# Mutations in a minibinder against TnpV

The starting design is a 65-residue minibinder with two helices, modelled against the TnpV protein from Eubacteriales.

Target sequence: MKEKIYDARTGMEYILIGDYYLPALKVPRTRPVGRWGMLHKAYLKLRKPAYYQSLLLNGKLDAVLADVEEQAAERYEVLIEQLSRREDVSEKLKEENQMEWVRRMRNLENRAAEIVKAELIYTFEGR

Starting design: SEEYIRRVKEINREYMQANAEADRLMENGEDEEVVADLYVEAQNIWIAKVKAAIAVEEERRKAAQ

Here is the predicted structure of the unmutated complex.
């Protein structure tokens, strides 16, 4: 059974997943692009349209966005852990004063997100 | 099956349309974070509809055995 097939009528490549052929554009069980990657997509389309078009025409856009999503999500988790530990935002605080825990969590989440955006989202790997 | 392929093509067309709507809003000055949310929503709808199409095709194949 072939792992890939091409349908000339539609111009679409299909990849075998289990017993089903799915469009190669996106497979539900592989690297979906979350909010980080889509924010990068919007940034590229708005600020770097020639680079965006190059990625799209070369069929590399999905891979680039998925890589950014994965890197950003991991960086974000590391930052949340580091900031929570350094600033003593813990399960004990949550049990003792839930509203204060929420306020501190929101603050560190915003700061972590700004770091991730600056490092990985609002950046360009052009020439 | 041909029914499955037809359904997936329709789902892909809807996905492309949703992305084009988000692009239009961005070109008209919409906030990039709002546009990103729309792209995510389009992706989530596509995933859900493809999973449903696979389930229908699997049921059809089971009934044919």
């Amino acid at each position: 059974m072939k792992e890939k097939i091409y349908d000339a009528r539609t111009g679409m490549e299909y990849i075998l997943i289990g017993d089903y052929y799915l469009p190669a554009l996106k497979v539900p069980r592989t690297r979906p692009v979350g909010r980080w990657g889509m924010l990068h997509k919007a940034y590229l389309k708005l600020r770097k349209p020639a680079y965006y078009q190059s990625l799209l025409l070369n069929g590399k856009l999905d891979a680039v966005l998925a890589d950014v999503e994965e890197q950003a999500a991991e960086r974000y988790e590391v930052l949340i852990e580091q900031l929570s530990r350094r600033e003593d935002v813990s399960e004990k605080l949550k049990e003792e004063n839930q509203m204060e825990w929420v306020r501190r969590m929101r603050n560190l989440e915003n700061r972590a997100a700004e770091i991730v955006k600056a490092e990985l989202i609002y950046t360009f790997e052009g020439r | 099956s041909e029914e499955y392929i037809r359904r997936v093509k329709e789902i892909n067309r809807e996905y492309m349309q949703a992305n084009a709507e988000a692009d239009r809003l961005m070109e008209n000055g919409e906030d990039e974070e709002v546009v990103a949310d729309l792209y995510v929503e389009a992706q989530n709808i596509w995933i859900a509809k493809v999973k449903a199409a696979i389930a229908v095709e699997e049921e059809r194949r089971k009934a044919a055995q």

The binder's second helix makes most of the contacts. Its Ala36, Tyr39 and Val40 gather around target Met38, its Glu33 and Asp37 form salt bridges with target Arg35, and its Trp46 and Val50 rest on a target loop at Pro28. The first helix adds contacts with target Lys41, Ala42 and Lys45. All structures and outcomes here are computed, and none has been tested in the laboratory.

Each variant mutates the binder and is compared with the working design, the best one so far.

1. What happens when Glu58 is mutated to Ile? The modelled interaction gets much stronger. Glu58 has no stable partner, whereas Ile58 lies against target Tyr20. The binder also shifts, bringing its Tyr4 onto target Leu22 and its Ile5 onto target Met12 and Pro23. A nonpolar side chain probably suits these hydrophobic strands better than a carboxylate does. This variant becomes the working design.

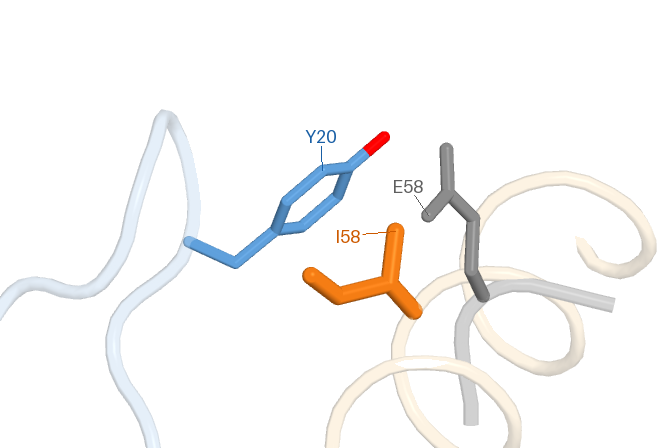
Glu58 to Ile beside target Tyr20, with the old side chain gray, the new one orange and target residues blue. These views use one predicted model apiece and draw its polar contacts as dashes; the discussion ignores those that don't recur across predictions.

2. How does Asp37 to Pro fare? Predicted affinity decreases sharply, and Asp37 stays. The aspartate forms a salt bridge with target Arg35, while the proline variant cannot be placed reliably on the target. Proline removes the charge and lacks the amide hydrogen that helical hydrogen bonding uses, so either loss could be responsible.

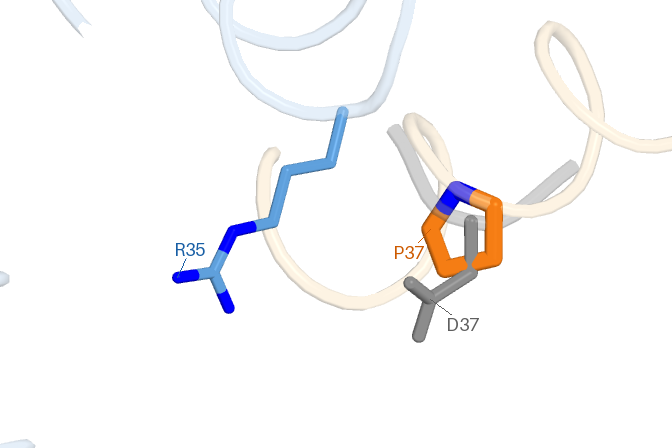
Asp37 to Pro, shown with target Arg35.

3. What follows from combining Ala36 to Leu with Lys62 to Glu? The pair comes out far behind in the prediction and is dropped. Binder Ala36 sits against target Met38 and Leu39, while binder Lys62 only grazes target Tyr20. The variant has no dependable binding geometry. Crowding at position 36 is plausible, but this comparison cannot separate the two mutations.

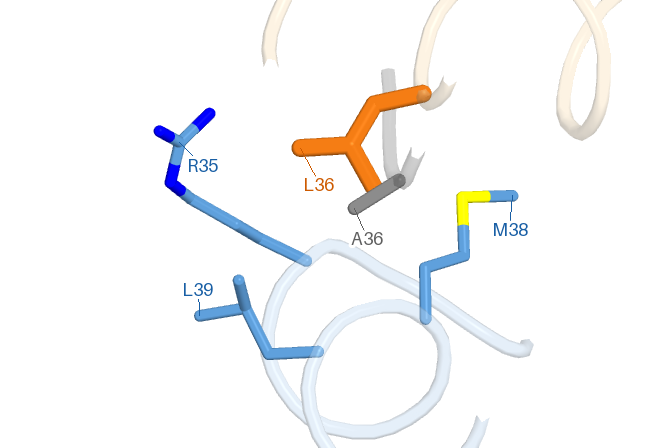
Ala36 to Leu, with target Arg35, Met38 and Leu39.

4. What does Trp46 to Tyr do? It is predicted to impair binding severely, so Trp46 remains. Tryptophan spans target Lys26, Val27 and Pro28. Tyrosine keeps target Val27 and hydrogen-bonds to the backbone of target Lys26, but binder Asn12 loses its own bond there. Binder Ile5 also leaves target Pro23 and Leu25, although binder Val50 picks up the latter. The broader indole ring seems to help seat both helices.

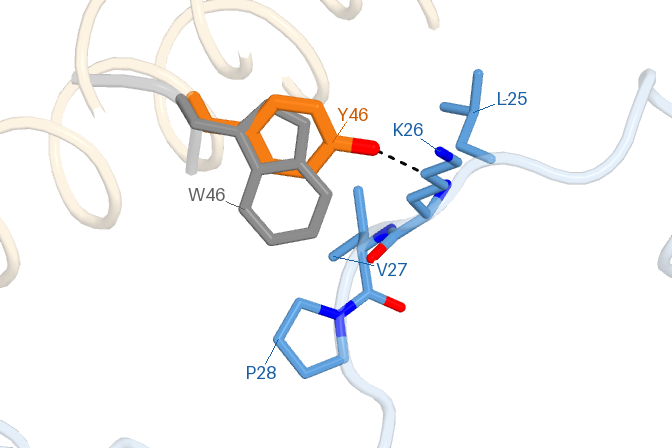
Trp46 to Tyr, with target Leu25, Lys26, Val27 and Pro28.

5. What is the effect of Ala36 to Met? The modelled interaction gets much weaker, and alanine is retained. Where alanine fits against target Met38 and Leu39, methionine leaves the binder's placement uncertain. With no second mutation involved, this suggests there is little room for a large side chain, which would also account for the leucine variant.

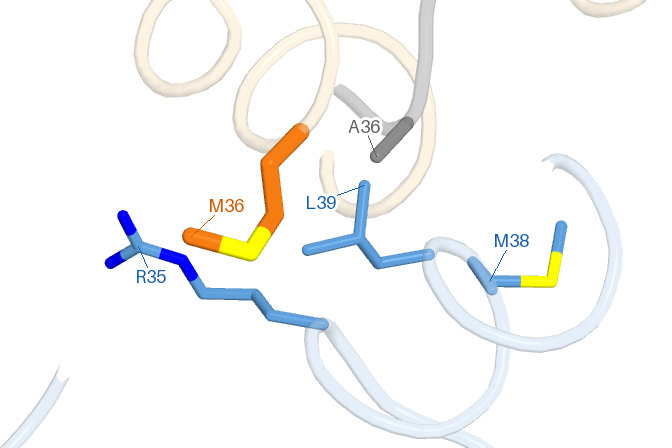
Ala36 to Met, with target Arg35, Met38 and Leu39.

6. How does Met26 to Leu compare? Predicted affinity increases, and Leu26 joins the working design. Methionine touches target Ala42, Lys45 and Leu46, and leucine keeps only the alanine and leucine contacts. No new contact explains the gain, though a less flexible side chain may be cheaper to hold against this nonpolar patch.

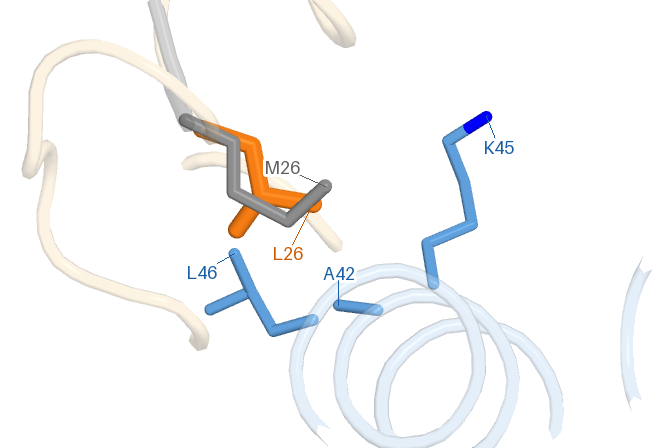
Met26 to Leu, near target Ala42, Lys45 and Leu46.

7. What comes of mutating Val8 to Ile? Predicted affinity is essentially unchanged, and Val8 stays. Both branched side chains lean on target Leu25, so the extra carbon appears to add little.

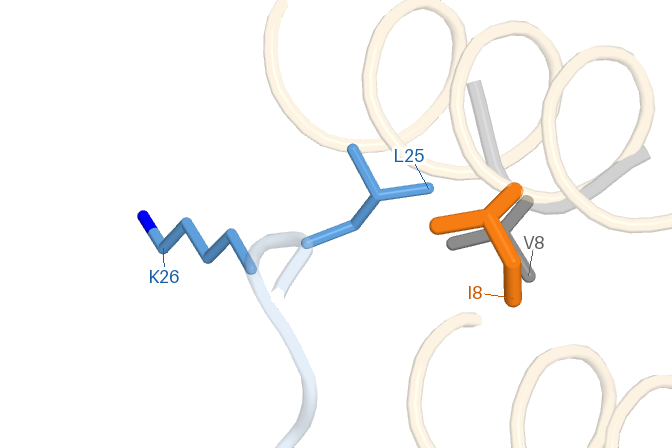
Val8 to Ile, with target Leu25 and Lys26.

8. Where does Arg61 to Met leave the design? It comes out about level in the prediction and is not adopted. Arginine lies along target Tyr20 and Leu22 and hydrogen-bonds to the backbone of target Tyr21. Methionine keeps only target Tyr20, but binder Glu57 now reaches target Leu22, perhaps offsetting the loss.

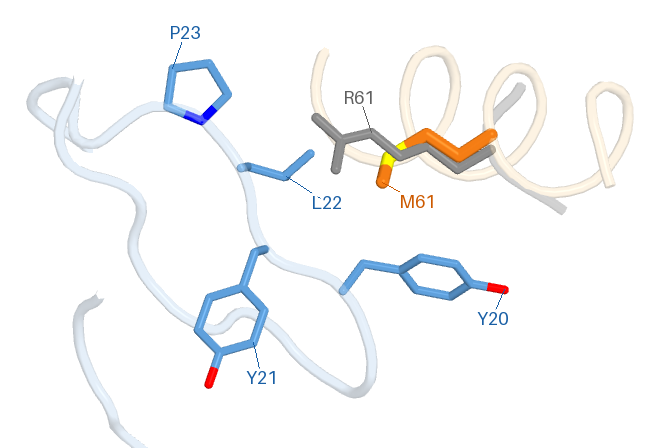
Arg61 to Met, with target Tyr20, Tyr21, Leu22 and Pro23.

9. What do Met16 to Asp and Glu32 to Met do together? They are predicted to improve binding, and both enter the working design. Binder Met16 has no lasting contact, whereas Asp16 forms a salt bridge with target Lys26. At position 32, methionine gives up a salt bridge with target Arg47 but keeps target Leu46 and adds target Ala42, Tyr43 and Tyr122. Binder Glu33 also gains target Leu39. The benefit could come from the new charge pair, the wider hydrophobic contact or both.

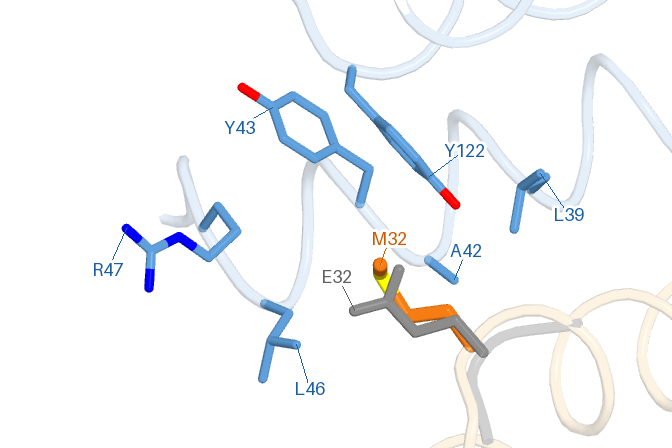
Glu32 to Met, with target Leu39, Ala42, Tyr43, Leu46, Arg47 and Tyr122.

10. How does the combination of Asn19 to Ser and Ile54 to Met perform? The modelled interaction gets weaker, and neither mutation is kept. Position 19 only brushes target Lys41 either way. Position 54 keeps target Leu22 but trades target Ile17 for Val27. Binder Lys62 gains target Tyr20, while binder Lys9, Val40 and Gln43 lose target Leu25, Gly34 and Val33, respectively. The fit may be disturbed, but neither mutation can be singled out.

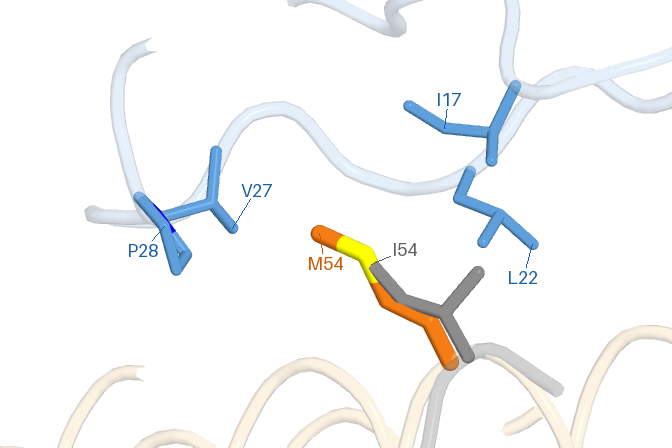
Ile54 to Met, with target Ile17, Leu22, Val27 and Pro28.

11. What happens with Met32 to Leu? The modelled interaction stays about as strong, so Met32 remains. Leucine holds target Ala42 and Tyr122 but lacks methionine's contacts with target Tyr43 and Leu46. Covering part of this patch appears to be enough.

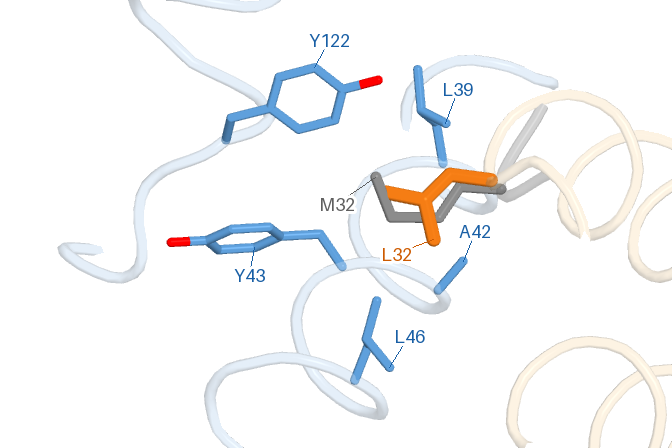
Met32 to Leu, with target Leu39, Ala42, Tyr43, Leu46 and Tyr122.

12. What results from changing Ile47 to Leu? Predicted affinity decreases, and Ile47 is retained. Both isomers touch target Pro28, but with leucine, binder Lys9, Glu33 and Val40 lose target Leu25, Leu39 and Gly34, respectively. The local contact does not explain the result; the different branching may alter how the helices settle.

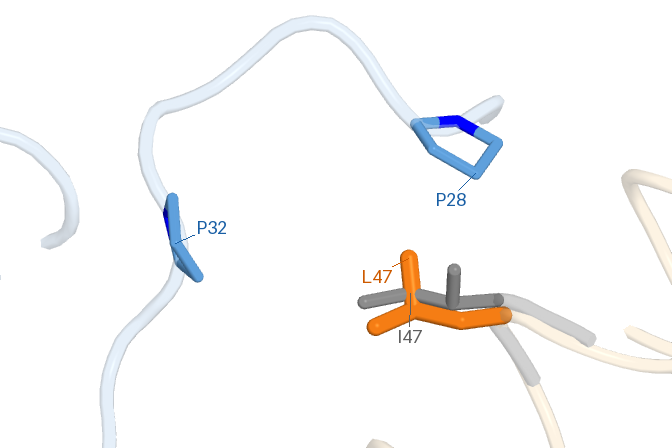
Ile47 to Leu, near target Pro28 and Pro32.

13. How does the design respond to Gln43 to Trp? The variant comes out behind in the prediction and is set aside. Glutamine contacts target Pro32, Val33 and Met38 and hydrogen-bonds to that valine's backbone. Tryptophan keeps only target Met38. Binder Lys9 and Val40 also lose contacts, although binder Lys62 gains target Tyr20. A slim polar side chain probably matches this loop backbone better than a bulky ring.

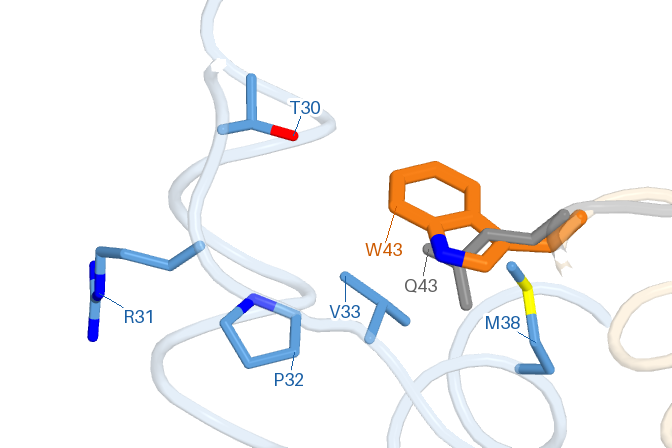
Gln43 to Trp, with target Thr30, Arg31, Pro32, Val33 and Met38.

14. What is the joint effect of Val8 to Met and Glu33 to Tyr? They are predicted to impair binding, and both are discarded. Position 8 still touches target Leu25. Tyr33 keeps target Leu39 and hydrogen-bonds to target Lys117, but lacks glutamate's salt bridges to target Arg35 and Lys117 and its backbone hydrogen bond with that arginine. Binder Ile47 gains a contact, while binder Lys9 and Met32 lose some packing. The missing charge is a likely cause, though it is not tested alone.

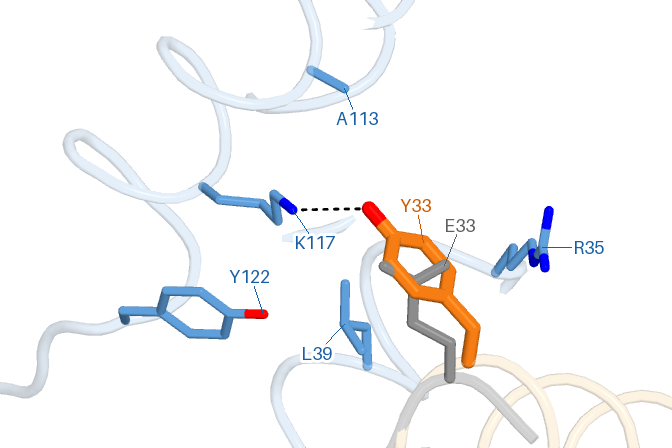
Glu33 to Tyr, with target Arg35, Leu39, Ala113, Lys117 and Tyr122.

15. What does Asp23 to Asn change? Predicted affinity holds roughly steady, and Asp23 stays. Asparagine still rests against target Lys45 without the salt bridge, and binder Val40 loses target Gly34. This charge pair seems to contribute little, as is common when water competes for the charges.

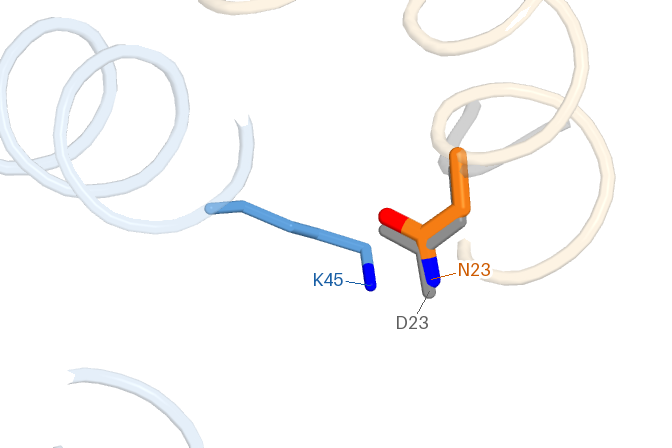
Asp23 to Asn, beside target Lys45.

16. How does Val8 to Ala turn out? The modelled interaction gets weaker, so valine is kept. Alanine still reaches target Leu25, but binder Tyr4, Glu33 and Val40 lose target Leu22, Leu39 and Gly34, respectively, while binder Glu57 gains target Leu22. Valine's bulk may help position the first helix.

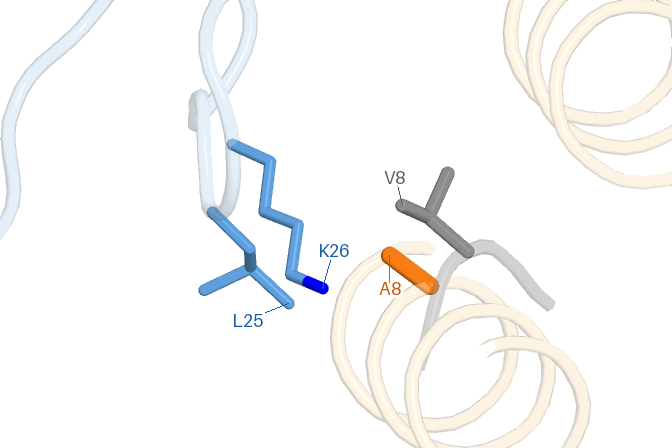
Val8 to Ala, with target Leu25 and Lys26.

The best design overall is variant 9, which carries Met16 to Asp, Met26 to Leu, Glu32 to Met and Glu58 to Ile. It comes out far ahead of the start in the prediction, with a confidently modelled interface.

Final design: SEEYIRRVKEINREYDQANAEADRLLENGEDMEVVADLYVEAQNIWIAKVKAAIAVEIERRKAAQ

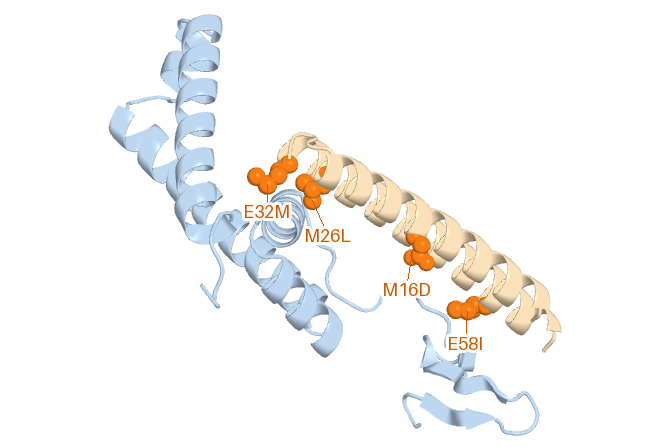
The whole final complex, with the target pale blue, the binder pale orange and side chains that differ from the start as orange spheres.

The predictions favor a binder that spans the target's strands, loop and helix. At the strands, they favor a hydrophobic residue such as Ile58 against target Tyr20, accompanied by binder Tyr4, Ile5 and Ile54. Along the loop, they favor a medium branched side chain at binder position 8, the broad ring of Trp46, isoleucine at 47, and Gln43 with its hydrogen bond to the target backbone.

At the target helix, the preferred binder residues are a compact nonpolar Leu26, a small Ala36, and acidic Glu33 and Asp37 facing target Arg35, although the role of those charges is inferred. Binder Asp16 beside target Lys26 is favored in combination with Met or Leu at position 32, while positions 23 and 61 tolerate the neutral replacements tried. The predictions argue most strongly against bulk at 36, proline at 37 and the smaller tyrosine ring at 46, and they also disfavor alanine at 8, tryptophan at 43 and leucine at 47.